# Substitutions in a minibinder against a DUF1508 protein

The target was a DUF1508 domain-containing protein from Betaproteobacteria.

Target sequence: MSASFQLKKSVDGQFYFSLRAADGLSVLRSETYTTLASARNGIESVRKNAGTESRYAFEKSANGKSYFNLKAANGQIIGSSPLYADPNGAKQAADTVRHHAATAPVHDA

Starting binder: DHDRERFRVTVRDLETGETHTATVRGNGIAQRPFEEADEWLEIRVRYERGRFRASARVVDDDDEEVEHRFRVTLRRLR

Predicted structure:
Amino acid sequence: MSASFQLKKSVDGQFYFSLRAADGLSVLRSETYTTLASARNGIESVRKNAGTESRYAFEKSANGKSYFNLKAANGQIIGSSPLYADPNGAKQAADTVRHHAATAPVHDA
Amino acid sequence: DHDRERFRVTVRDLETGETHTATVRGNGIAQRPFEEADEWLEIRVRYERGRFRASARVVDDDDEEVEHRFRVTLRRLR
Repeated sequence: MSASFQLKKSVDGQFYFSLRAADGLSVLRSETYTTLASARNGIESVRKNAGTESRYAFEKSANGKSYFNLKAANGQIIGSSPLYADPNGAKQAADTVRHHAATAPVHDA
Repeated sequence: DHDRERFRVTVRDLETGETHTATVRGNGIAQRPFEEADEWLEIRVRYERGRFRASARVVDDDDEEVEHRFRVTLRRLR
């Protein structure tokens, strides 16, 4: 089972996506978009930026857990990882995005 | 135009005392990671019956709601 994008619709009818690793766990979740086309463009933005190390901003949450934001070239956040207990988890999630986002298929939910 | 209005939403976690803030457009949603790897804080603003209301909830990776208590306030931005 390879990594895949899951294209989803929120309860309010807006669209977003997540990237799930091969184990089914989410490693990246987008902001919401008003149209399906915009959400698909967001997936393409992840693919375009995933290979560029400077697009990953590693952060700490208020309670000290680790995560990253993936950014476009203009600095806007495309999506965020889950929270991890330590930095290695966030790094592994970023590695999944870096290695798999360009080729991961899109599944409509 | 309600969708162009912008709000600062303050979400106080009633279980931990932590405060989360987001800028959310009218009829918009902001999402961010929450306490566990499969949890996401969803902050939304809705225009209903002549006024804006804000709410917050936690959802998991399957978009199922996780019970969690918040106090939510909003302020319109200029």

All structures and effects on binding described here were predicted by computer, and none was measured.

## Trial 1: I29R + Q31T

The pair I29R + Q31T scored above the starting design and became the running best. Both positions lay on the binder's third strand. Ile29 had rested against target Asp12 and Thr32, with a backbone hydrogen bond to the latter. The new arginine formed a salt bridge with Asp12 and lay against target Gln14 and Thr32. Binder Gln31 had touched Thr32 and hydrogen-bonded to target Arg29 and the backbone of Ser30, whereas Thr31 made a backbone hydrogen bond to target Glu31.

Elsewhere, binder Asn27 lost its backbone bond to Gln14. Binder Asp63 exchanged a hydrogen bond to target Tyr16 for one to the backbone of Val11, and settled against Ser10. A positive charge plausibly suited the acidic Asp12 better than a hydrocarbon did, but neither substitution was tested alone.

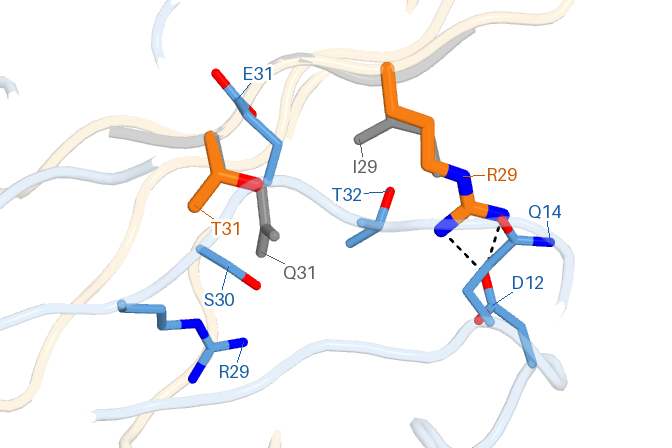
I29R + Q31T near target Asp12, Gln14, Glu31 and Thr32, with the old binder overlaid on the new pose, old side chains in gray, new ones in orange and target residues in blue. Here and below, any dashes link polar atoms that lie close in one sampled model; the text follows the consensus of the predictions, so the two can differ.

## Trial 2: T31V + V66I

With T31V + V66I, the modelled interaction got much weaker, and the running best stood. Binder Thr31 had made the backbone bond to target Glu31, while Val66, in a loop, had no lasting contact with the target. The variant could not be placed reliably. Valine resembles threonine in shape but lacks its hydroxyl, which may have mattered beside this polar stretch of the target, although the loop substitution could also have contributed.

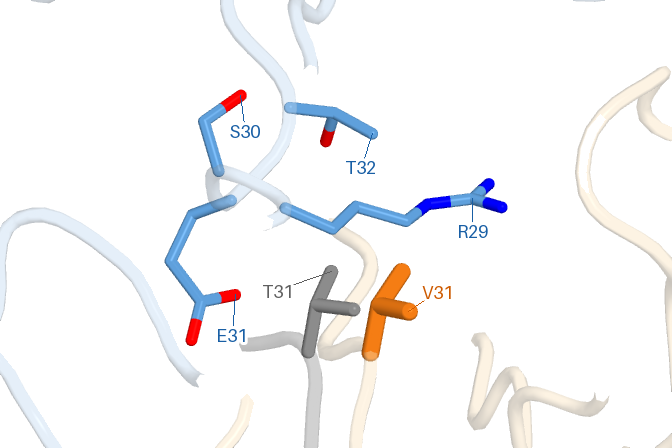
T31V beside target Arg29, Ser30, Glu31 and Thr32.

## Trial 3: R57P

R57P scored below the running best and was dropped. Arg57, on the binder's fifth strand, had formed a salt bridge with target Asp12, and with proline there the binding geometry became uncertain. Proline has neither a charge nor a backbone amide hydrogen, so it may have disturbed the strand as well as removing the ion pair.

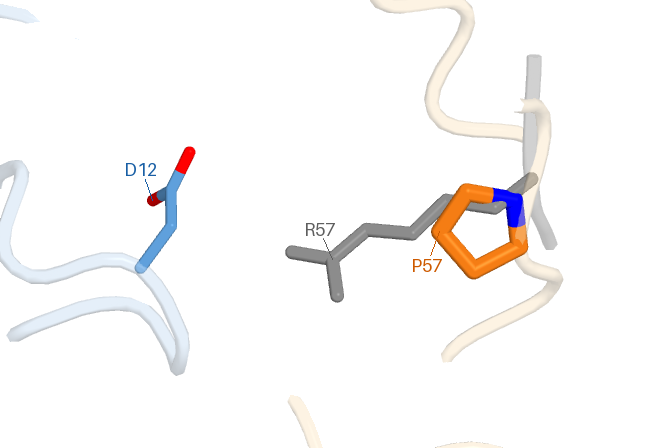
R57P with target Asp12.

## Trial 4: E18L + T31K + F34P

Together, E18L + T31K + F34P scored far below the running best, and none was kept. Binder Glu18, on the second strand, had leaned on target Ala62, Thr31 had bonded to target Glu31 through the backbone, and the loop residue Phe34 had grazed target Leu83. No dependable complex emerged. Lysine might have been repelled by target Arg29, or proline might have bent the loop, but the effects could not be separated.

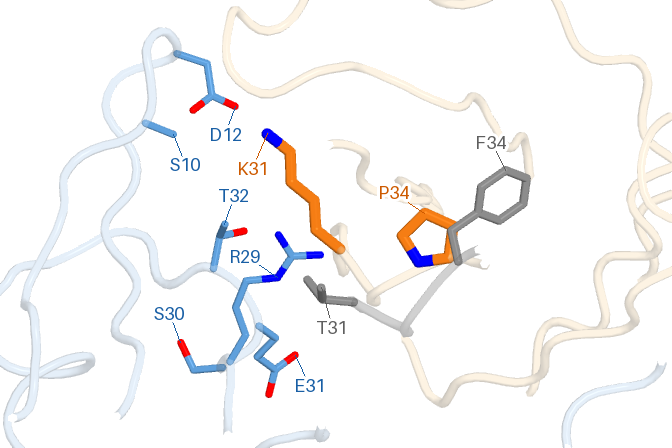
T31K and F34P, shown with target residues including Arg29, Ser30, Glu31 and Thr32.

## Trial 5: R29K

The binder substitution R29K weakened the modelled interaction, so arginine stayed. It had paired with target Asp12 while lying against Gln14 and Thr32, and the lysine variant had no well-defined position on the target. Positive charge alone was apparently insufficient. Arginine's flat guanidinium group offers a broader surface and more hydrogen-bond donors than lysine's amine, which may have suited this polar site.

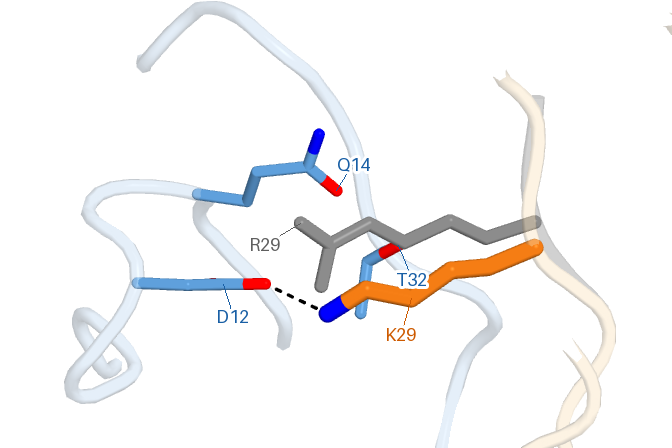
R29K among target Asp12, Gln14 and Thr32.

## Trial 6: R44K

R44K scored below the running best and was set aside. Arg44, on the binder's fourth strand, had formed a salt bridge with target Asp12 in the starting design but only brushed it in the running best. The lysine variant's placement was uncertain, a result that so faint a contact did not explain.

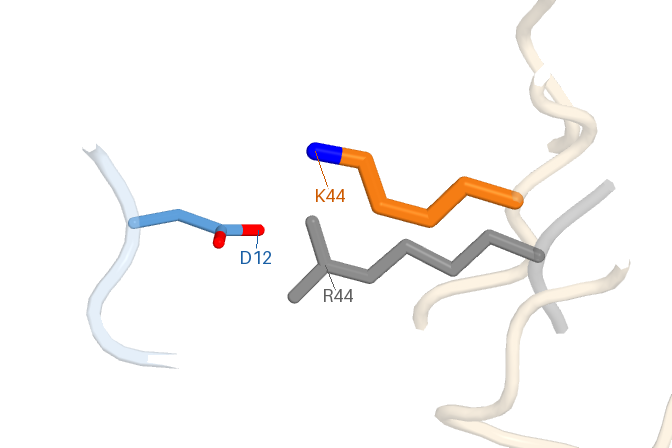
R44K with target Asp12.

## Trial 7: A30N + T31N

After A30N + T31N, the modelled interaction was far weaker, and both were discarded. On the binder's third strand, Ala30 had lightly touched target Glu31, the residue to which Thr31 made its backbone bond. The new contacts could not be assigned with confidence. Asparagine tends to favor turns over strands, so adjacent asparagines may have loosened the backbone that met the target here.

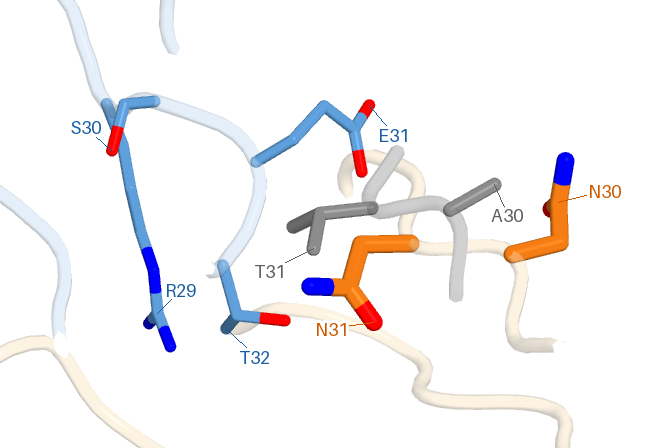
A30N + T31N alongside target Arg29, Ser30, Glu31 and Thr32.

## Trial 8: R32Y + W40Y

The variant carrying R32Y + W40Y scored far below the running best and went no further. Binder Arg32, on the third strand, had formed a salt bridge with target Glu31. Trp40, on the fourth, had covered target Arg29, Ser80, Ser81 and Pro82. The prediction gave no trustworthy arrangement for the tyrosines. The lost charge at position 32, the smaller ring at position 40, or both could have been responsible.

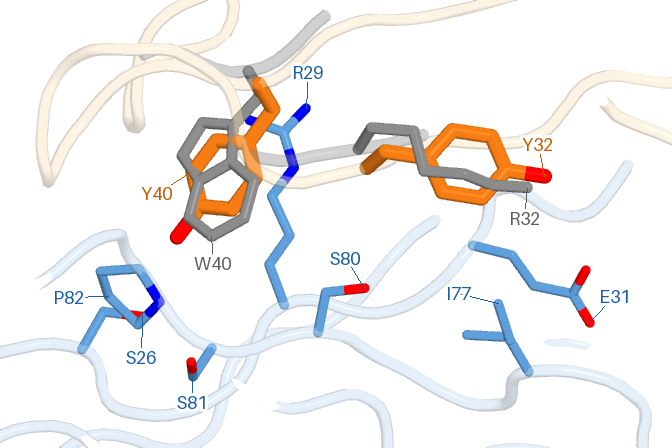
R32Y + W40Y with target residues including Arg29, Glu31, Ser80, Ser81 and Pro82.

## Trial 9: E42Y

E42Y made the modelled interaction much stronger and gave a new running best. Glu42, on the binder's fourth strand, had scarcely reached target Thr32. Tyrosine packed against both Ser10 and Thr32 of the target and hydrogen-bonded to target Arg29. Its ring probably filled space that glutamate had left open, while its hydroxyl suited the polar surroundings.

Other contacts shifted too. Binder Glu18 gained packing and a hydrogen bond with target Asn63, and binder Arg29 gained a hydrogen bond to Gln14. Binder Pro33 lost its contact with target Pro82, and binder Asp61 its backbone bond to Lys8.

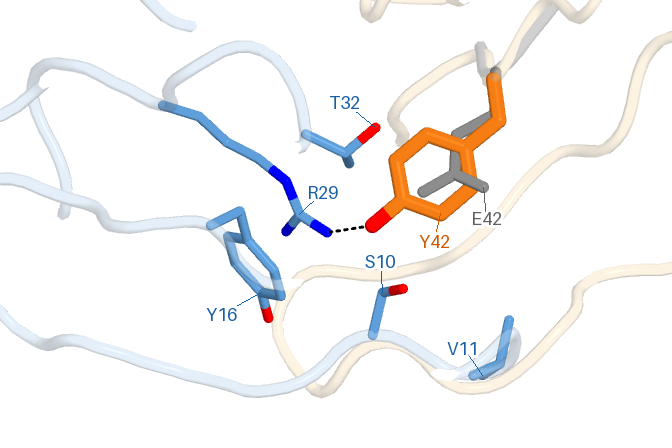
E42Y with target Ser10, Val11, Tyr16, Arg29 and Thr32.

## Trial 10: R57Q + D63I

R57Q + D63I scored far below the new running best and was not retained. By then binder Arg57 only skimmed target Val11 and Asp12. Asp63, in a binder loop, was much more involved: it lay against target Ser10, Val11 and Tyr16, hydrogen-bonded to the Val11 backbone and formed a salt bridge with target Arg29. The variant found no reliable placement. Isoleucine's side chain cannot make those polar interactions, so D63I was the likelier cause, though it was not isolated.

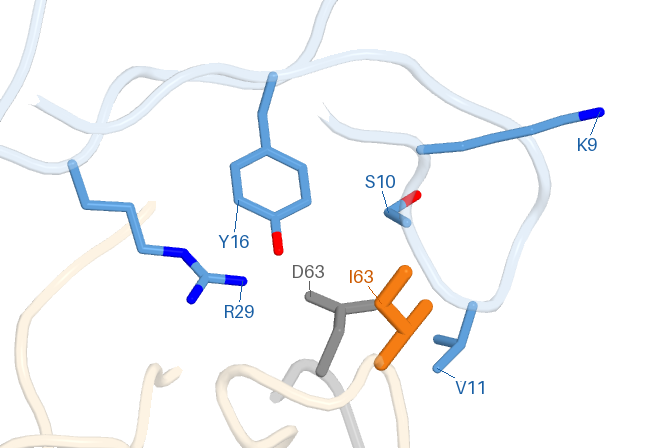
D63I, overlaid on the earlier design's pose, near target Ser10, Val11, Tyr16 and Arg29.

## Trial 11: T19A + W40Q

The modelled interaction weakened greatly with T19A + W40Q, leaving the running best unchanged. Thr19, on the binder's second strand, had made only glancing contact with target Ala62, whereas Trp40 had spanned target Arg29 and Ser80 through Pro82. The variant's binding mode was unresolved. Both trials that replaced Trp40 fared badly, suggesting a need for its broad indole ring, but each included another substitution.

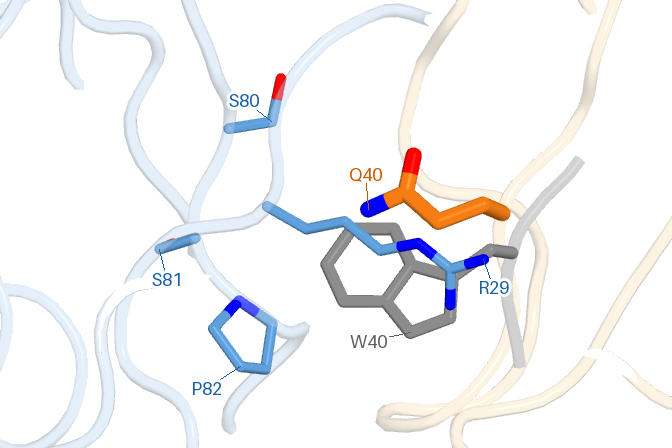
W40Q beside target Arg29, Ser80, Ser81 and Pro82.

## Trial 12: E35G

On its own, E35G scored below the running best, and glutamate stayed. Glu35, in a binder loop, had made a backbone hydrogen bond to target Lys65. Glycine lost that bond and only brushed target Asn63 and Leu83, although binder Glu36 gained a hydrogen bond to Asn63. Glycine's flexibility may have let the loop shift, which is one way a side-chain substitution can cost a backbone contact.

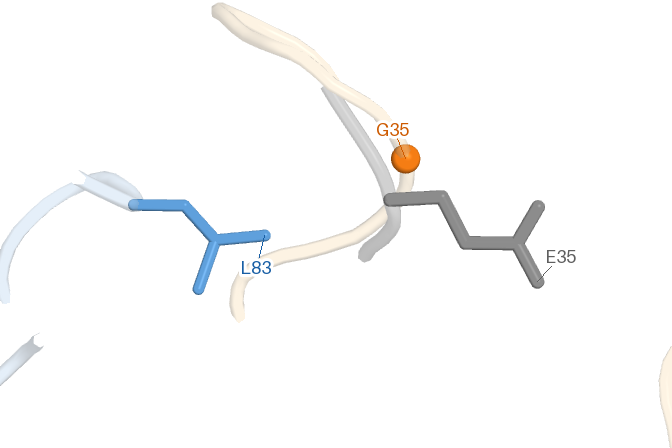
E35G near target Leu83.

## Trial 13: A30V

A30V scored above the running best and was carried forward. Like alanine before it, binder Val30 made only light contact with target Glu31, so the contacts did not explain the gain. Valine's branched side chain favors strands and may have steadied the third strand between binder Arg29 and Thr31.

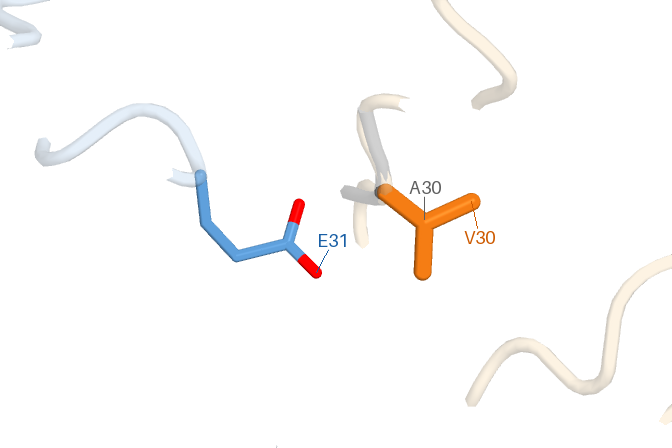
A30V near target Glu31.

## Trial 14: F34V + E36L

Combining F34V + E36L made the modelled interaction much weaker, and neither was adopted. Both binder loop residues had been at the fringe of the interface, Phe34 near target Leu83 and Glu36 near Lys65 and Leu83. The variant could not be positioned with confidence. Such marginal contacts did not account for so large an effect, though an altered loop shape or the loss of negative charge near Lys65 might have.

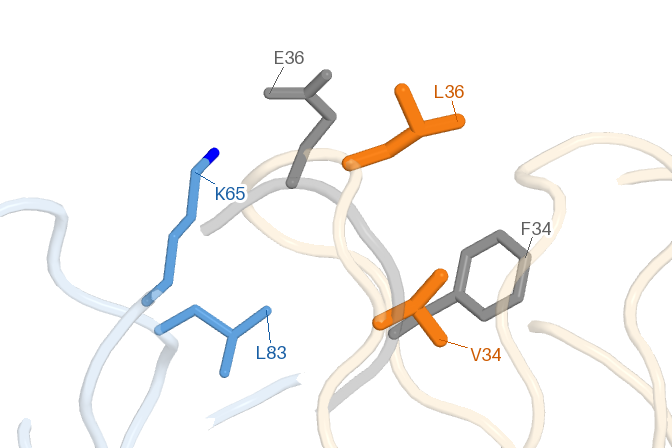
F34V + E36L with target Lys65 and Leu83.

## Trial 15: V59F

With V59F, the design scored below the running best, so valine remained. Val59, on the binder's fifth strand, had just reached target Arg29, and phenylalanine packed against target Val11 instead. Binder Asp63 regained its hydrogen bond to target Tyr16 but lost its contact with Ser10 and its bond to the Val11 backbone. Binder Trp40 also lost contact with target Ser80. The bulky ring seemed to gain its contact at the expense of more useful ones.

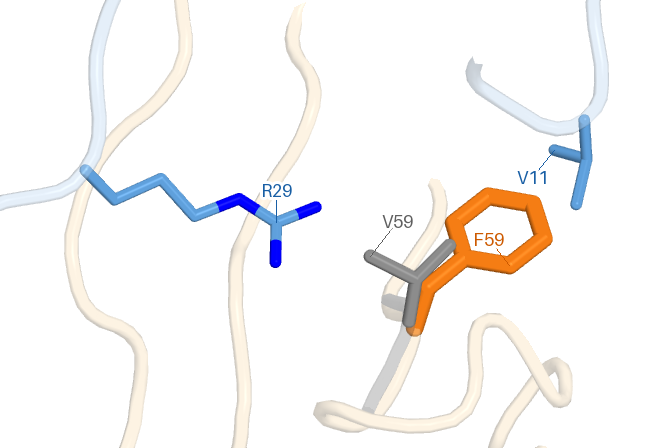
V59F with target Val11 and Arg29.

## Trial 16: I43V + R44S + F70L

The set I43V + R44S + F70L strengthened the modelled interaction, and all three entered the running best. Binder positions 43 and 44 lay on the fourth strand and position 70 on the sixth, and none touched the target consistently just before or after the change. Binder Arg29, however, gained a hydrogen bond and packing with target Thr32 while giving up its packing against Gln14. The benefit was presumably indirect, perhaps an adjustment of the binder's sheet, and could not be assigned to any one substitution.

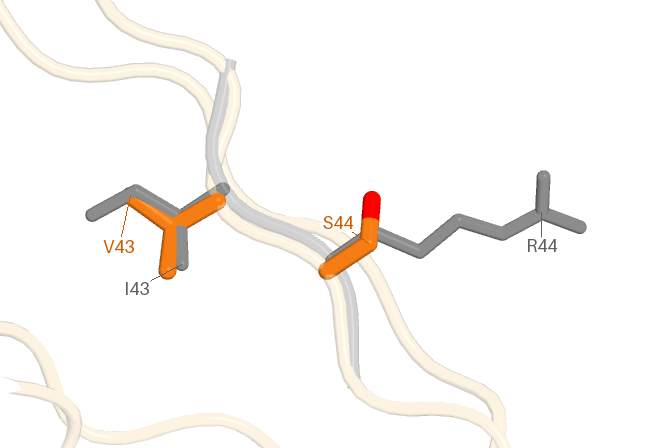
I43V and R44S, with no target residue close enough to be drawn.

## Trial 17: E35L

E35L scored below the running best and was not kept. Leucine preserved the binder loop's backbone hydrogen bond to target Lys65, so the contacts left the result unexplained. Since glycine had also fallen short here, glutamate's negative charge may have been useful near that lysine even without a direct salt bridge.

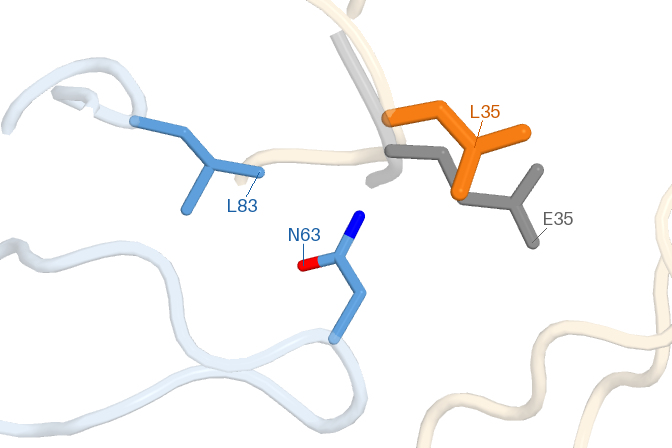
E35L near target Asn63 and Leu83.

## The final design

The best design overall came from trial 16 and carried I29R + A30V + Q31T + E42Y + I43V + R44S + F70L. It scored far above the starting design, and its interface was predicted with confidence.

Final binder: DHDRERFRVTVRDLETGETHTATVRGNGRVTRPFEEADEWLYVSVRYERGRFRASARVVDDDDEEVEHRLRVTLRRLR

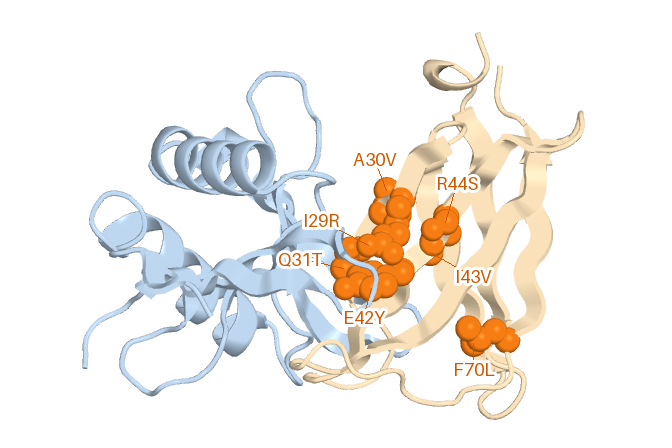
The whole final complex, with the target in pale blue, the binder in pale orange and side chains that differ from the start as orange spheres.

## What this target wants from a binder

The predictions favored large aromatic side chains at positions 40 and 42 on the binder's fourth strand. Trp40 covered target Arg29 and Ser80 through Pro82, while Tyr42, the clearest single gain, hydrogen-bonded to target Arg29 and rested on Thr32.

On the third strand, they favored arginine at position 29, reaching target Asp12, Gln14 and Thr32, followed by the strand-forming Val30 and Thr31, the latter making a backbone bond to target Glu31. Binder Pro33 added packing against target Tyr67 and Leu83.

Complementary charges and hydrogen bonds completed the final model. Binder Arg32 and Arg57 paired with target Glu31 and Asp12, respectively, and binder Glu36 and Asp63 with target Lys65 and Arg29. Binder Glu18 bonded to target Asn63, and Glu35 and Asp60 made backbone bonds to target Lys65 and Arg29.

The predictions disfavored lysine at binder positions 29 and 44, proline at 57, phenylalanine at 59, and glycine or leucine at 35. Combinations that replaced binder Thr31, Arg32, Phe34, Glu36, Trp40 or Asp63 scored far lower, so those residues appeared worth preserving, although their individual contributions were never isolated.